Student: The target is the carrier domain of the PKS-NRPS hybrid synthetase swnK from Metarhizium robertsii.

Target sequence: SIVLHMVQATIAKALGYTRAEDVDASRPMQELGIDSLTAILTRNHLATLTGMALPPNIALLYPNLKSLSEFLLCRL

Starting minibinder: SEEEDDEDDEEERKKVIADLKKQVKILAKKSLIVYEKPGPKKLVEAYDKEVTNFLTNVAILERNPKANLKLTKKAAEKALEKAEELFEEIKKQ

Tutor: Every structure and binding effect here is computed, not measured.

Student: True or false: compared with the starting design, T56L/V58I changes binding very little.

Tutor: False; predicted binding improves. The binder's T56 only grazes target I40, whereas L56 rests against it, and I58 keeps valine's contact with target S36. Fuller hydrophobic packing probably helps, though neither mutation is tested alone. This candidate becomes the baseline.

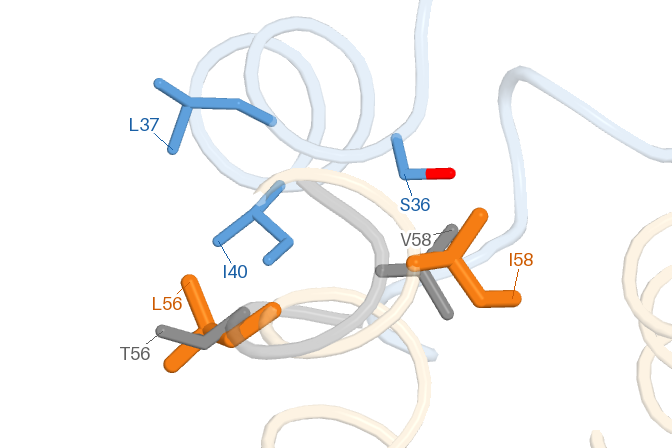
T56L/V58I beside target S36, L37 and I40, with old side chains gray, new ones orange and target residues blue. Throughout, dashed lines are the polar contacts of just the one model drawn; the text goes by what most predictions agree on, which may be fewer bonds.

Student: Does L32F/I58L/A59V leave affinity intact?

Tutor: No, predicted affinity drops sharply. In the baseline, L32 meets target L61 and F71, while the binder's I58 and A59 sit against target S36. The candidate has no reliable pose, so contacts can't identify the culprit.

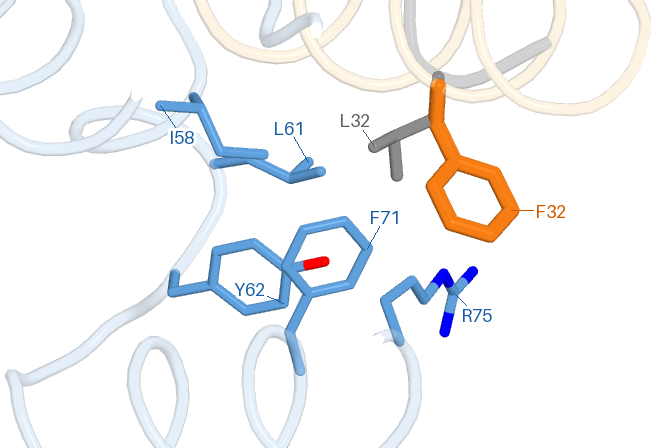
L32F overlaid on the baseline pose, near target L61, Y62 and F71.

Student: Assuming L32F/V51A were built, would it beat the baseline?

Tutor: Probably not; it's expected to fall short. F32 keeps target F71 but trades L61 for P55, and A51 loses target N57. The binder's T52 gains a hydrogen bond to target R43, apparently too little to offset lost packing, including that on target L60.

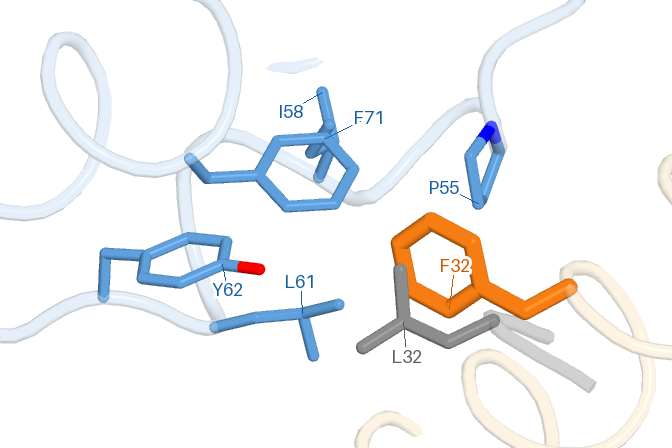
L32F among target P55, L61 and F71.

Student: True or false: A28L/E62A makes little difference to binding.

Tutor: False; modelled binding deteriorates greatly. Alanine loses E62's hydrogen bonds to target S36, position 28 moves from target L61 to N57, and the pose shifts. Either the missing bonds or leucine's bulk could be responsible.

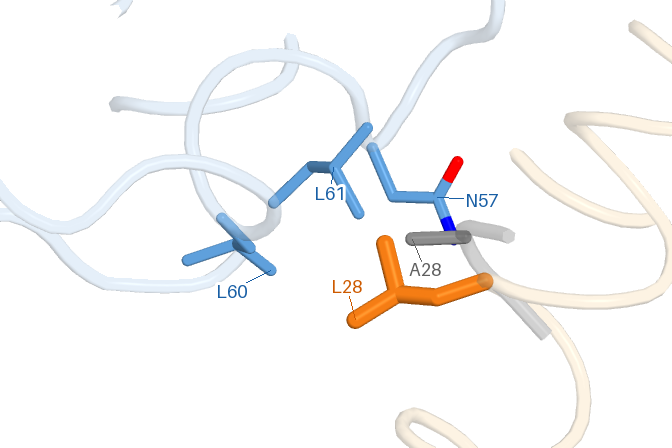
A28L near target N57, L60 and L61.

Student: Does affinity survive S31I/R63F?

Tutor: No, it's predicted to fall steeply. Isoleucine can't reproduce S31's hydrogen bond to target N57, nor phenylalanine R63's salt bridge to target D35. That is a chemical inference, since no dependable complex emerges.

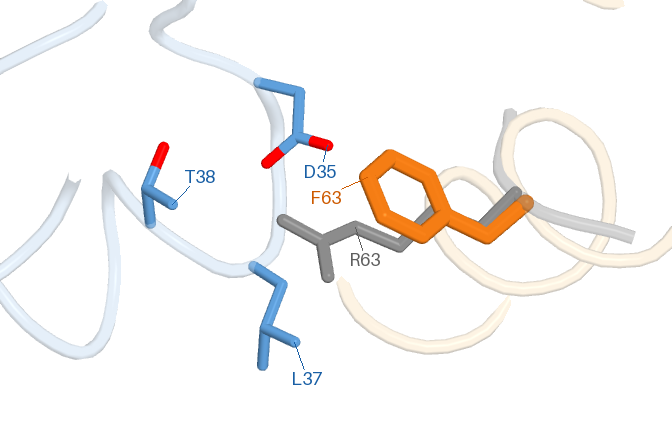
R63F overlaid on the baseline pose, beside target D35, L37 and T38.

Student: If built, would E36Y/L55M/A59Y outperform the baseline?

Tutor: Probably not; computed binding is weaker. Y36 still touches target R75 but forfeits the salt bridge. Binder positions 55, 58 and 59 all lose contact with target S36, perhaps because the bulky Y59 holds that stretch away.

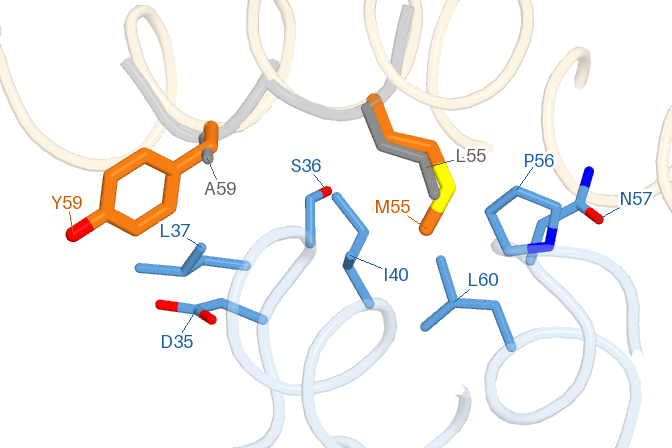
L55M/A59Y near target D35, S36, L37 and I40.

Student: True or false: L55F/I58V hardly alters binding.

Tutor: False; predicted binding is far worse. F55 keeps target I40, P56 and N57 but loses S36, which the shorter V58 scarcely reaches. The binder's S31 also loses its hydrogen bond to target N57, suggesting a wider disturbance.

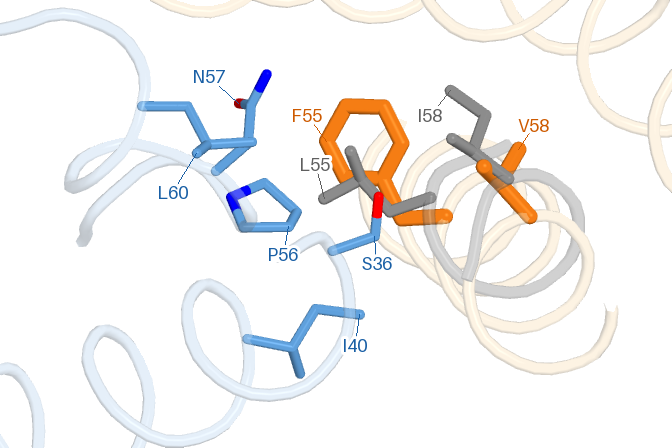
L55F/I58V with target S36, I40, P56 and N57.

Student: Does T52Y/E62Y preserve affinity?

Tutor: No, computed affinity drops heavily. Y52 leans on target P56, which threonine only brushes, but Y62 gives up the hydrogen bonds to target S36. Both candidates lacking E62 fare badly, hinting that those bonds outweigh its repulsion from target D35.

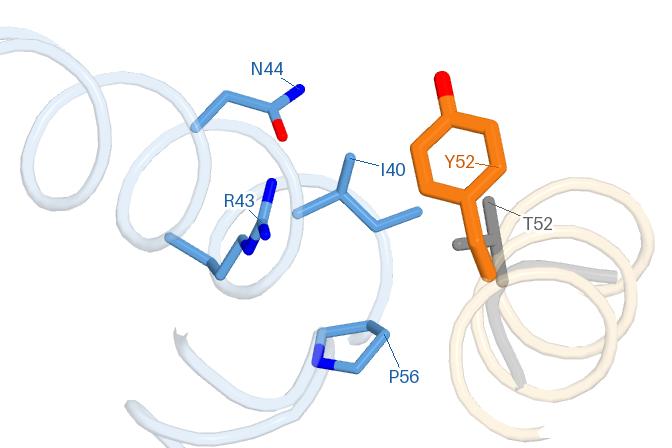
T52Y near target I40, R43 and P56.

Student: Would a V51A/A59E candidate bind better than the baseline?

Tutor: Probably not; it's predicted to fall far short, with no trustworthy pose. Alanine trims a side chain that meets target P56 and N57. Glutamate puts a charge where A59 touches target L37, near the target's acidic D35, plausibly a poor match.

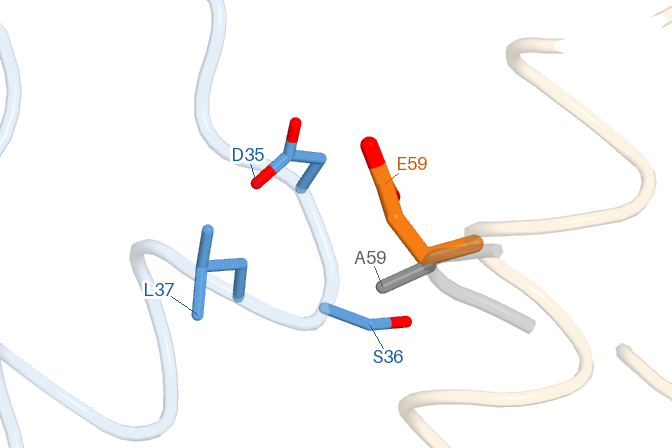
A59E beside target D35, S36 and L37.

Student: True or false: L56E/I58Q leaves binding much as it is.

Tutor: False; modelled binding weakens. Q58 still contacts target S36, but E56 hardly reaches target I40, where leucine sits snugly. That hydrophobic side chain probably prefers a nonpolar partner.

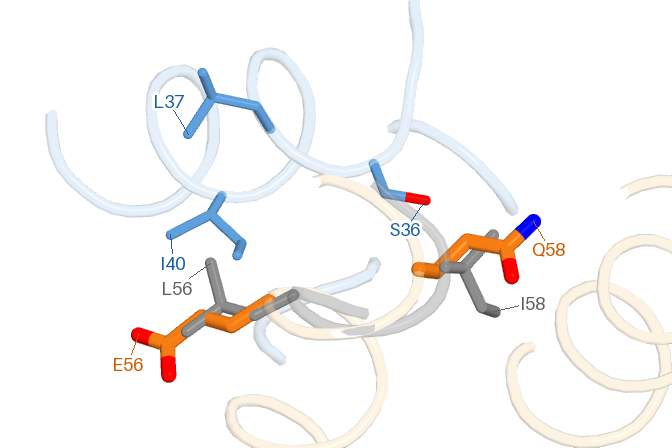
L56E/I58Q with target S36, L37 and I40.

Student: Is affinity intact after T52V/R63H?

Tutor: No, a large drop is predicted. V52 settles against target P56, but H63 offers target D35 a hydrogen bond in place of a salt bridge and loses target L37. Shorter and mostly neutral, histidine seems unable to do both of arginine's jobs.

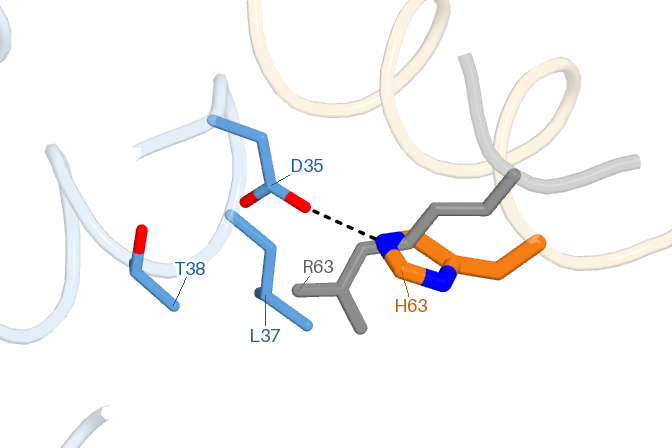
R63H near target D35, L37 and T38.

Student: Suppose Y35F/A59V/R63Q were made. Would it beat the baseline?

Tutor: Probably not; expected binding is much weaker. The binder's Y35 lies along target A53, L54 and P55, while A59 and R63 share target L37. Glutamine can't form the salt bridge to target D35, but without a credible pose the cause stays uncertain.

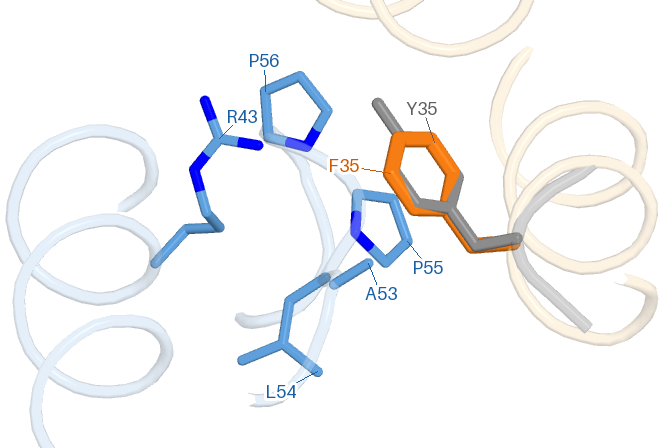
Y35F beside target A53, L54, P55 and P56.

Student: True or false: K21L/K29E/Y35F has little effect on binding.

Tutor: False; predicted binding improves, making this the baseline. F35 keeps tyrosine's contacts and adds target P56, and aromatic rings generally pack well against prolines. L21 only skims target S36, and E29 loses lysine's faint contact with target L61. F35 offers the clearest explanation, but the charge changes could contribute.

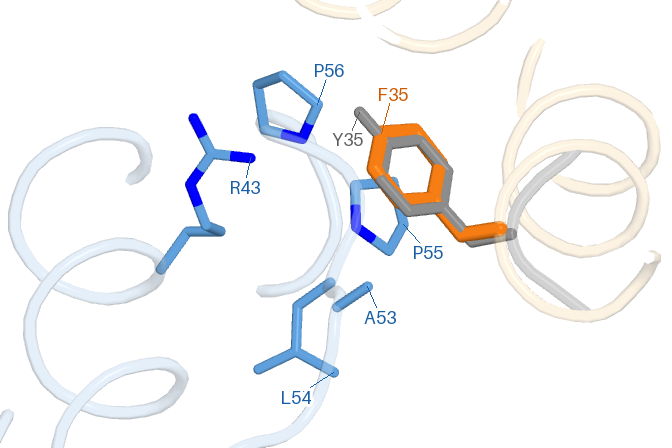
Y35F with target R43 and the stretch from A53 to P56.

Student: Does S31D/L71K leave affinity where it is?

Tutor: No, computed affinity actually increases, and both mutations join the baseline. Like serine, D31 touches target P55 and hydrogen-bonds to N57, while binder position 71 has no steady contact either way. The binder's V24 gains a backbone hydrogen bond to target N57, and its L32 loses target L61. These contacts don't clearly explain the gain.

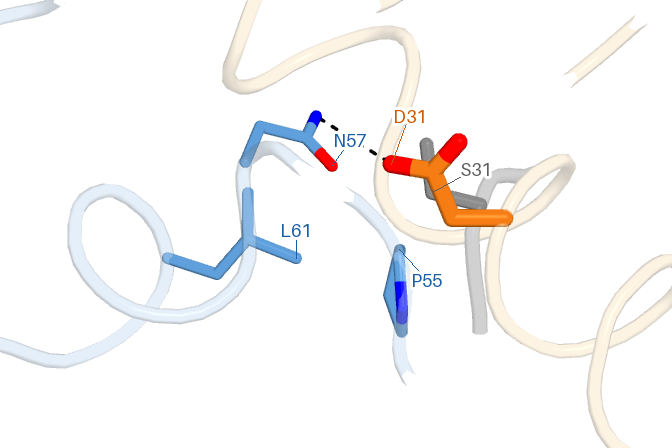
S31D near target P55, N57 and L61.

Student: Assuming A28E/L56F were built, would it bind more tightly?

Tutor: Probably not; it trails far behind in the predictions. Position 28 switches from target L61 to I40, and position 56 leaves target I40 to brush K13 and L41. The binder seems to sit differently, perhaps because the charge or the ring fits the old arrangement poorly.

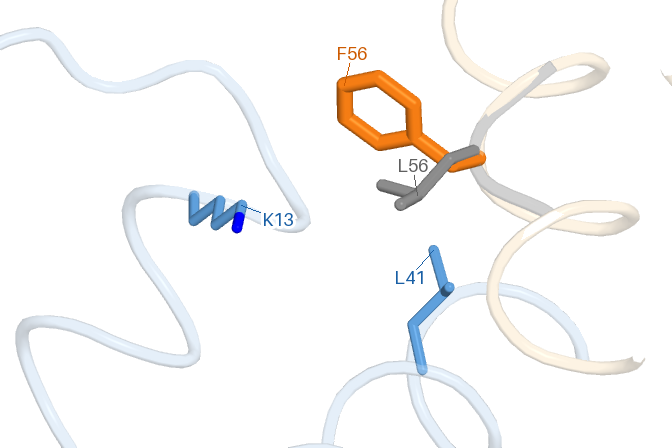
L56F near target K13 and L41, with the baseline binder overlaid on the new pose.

Student: True or false: L27R/A59V/R63M changes binding very little.

Tutor: False; computed binding declines. R27 loses a light contact with target N57, and M63 keeps target L37 without the salt bridge to D35. V59 retains alanine's contacts, so valine can fit there. The missing bridge may matter, as may the binder's V24 losing its hydrogen bond.

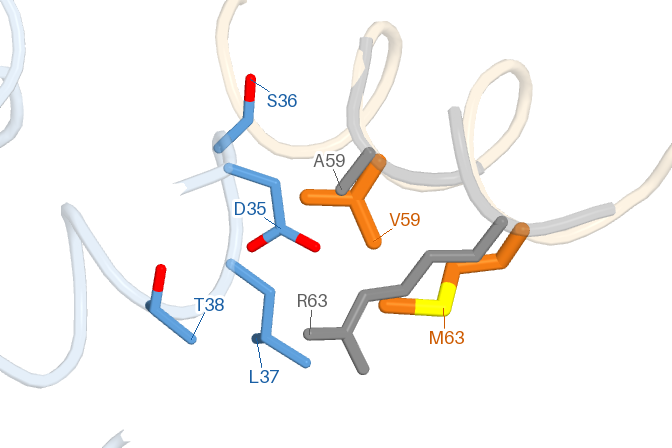
A59V/R63M beside target D35, S36 and L37.

Student: Does affinity hold with T52F/A59T?

Tutor: No, predicted affinity plunges. In the baseline, T52 nestles against target I40, and A59 against target S36 and L37. Larger side chains may crowd this patch, but there is no reliable pose to confirm it.

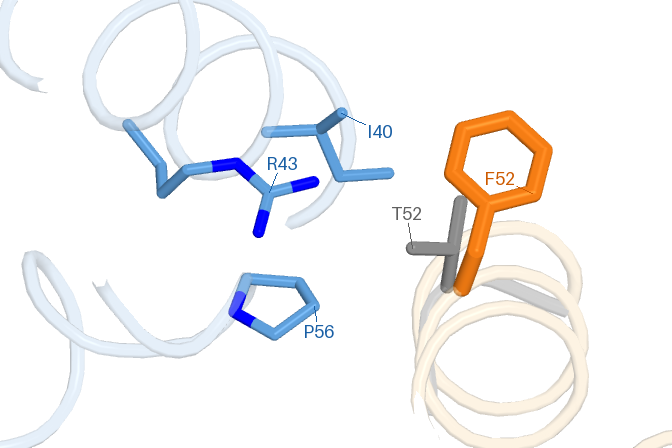
T52F overlaid on the baseline pose, near target I40, R43 and P56.

Student: Would L32D/E36Q, once built, beat the baseline?

Tutor: Probably not; they're predicted to be about even, so the baseline stays. D32 loses leucine's contact with target F71, and Q36 touches target R75 without a salt bridge. The contacts don't explain why this costs so little.

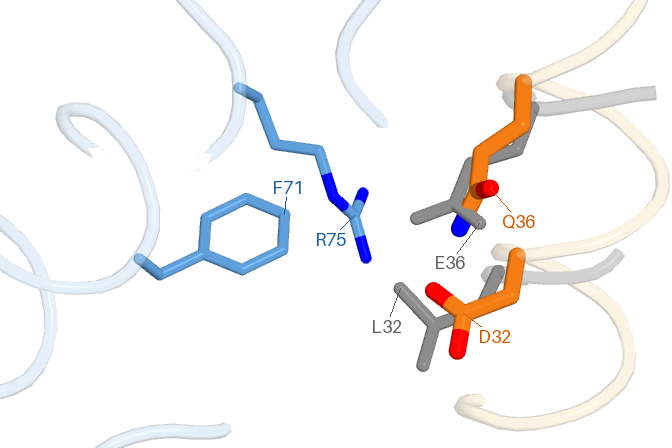
L32D/E36Q with target F71 and R75.

Student: Which design is best overall?

Tutor: The one carrying K21L/K29E/S31D/Y35F/T56L/V58I/L71K. It has a confidently modelled interface and is predicted to bind far better than the start.

Final sequence: SEEEDDEDDEEERKKVIADLLKQVKILAEKDLIVFEKPGPKKLVEAYDKEVTNFLLNIAILERNPKANLKKTKKAAEKALEKAEELFEEIKKQ

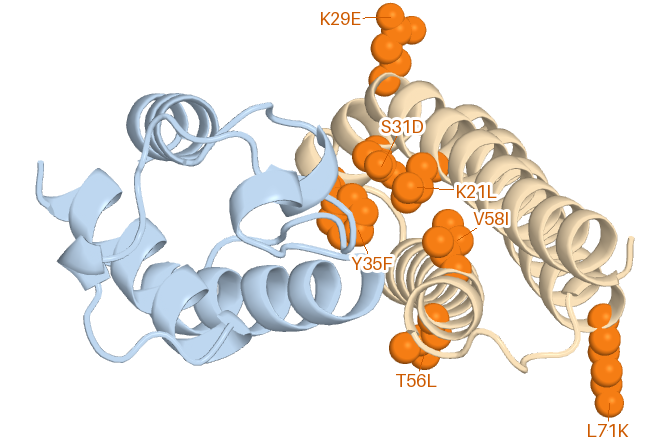
The final complex, with the target pale blue, the binder pale orange and side chains that differ from the start as orange spheres.

Student: What does this target want from a binder?

Tutor: The mutations come in groups, so single-position lessons are inferences. The predictions favor aliphatic packing over target S36, L37 and I40, supplied by the binder's L55, L56, I58 and small A59. Beside that patch, they favor E62 hydrogen-bonding to target S36 and R63 pairing with target D35.

Along the target's loop from A53 to N57, they favor a binder with phenylalanine at 35, valine at 51 and a small hydrogen-bonding residue such as aspartate at 31. Binder positions 32 and 36 look more negotiable, though candidates with aromatics there do worse.

The predictions argue against removing E62 or R63, enlarging A28 or A59, making 56 and 58 polar, or putting aromatic rings at 52, 55 or 56.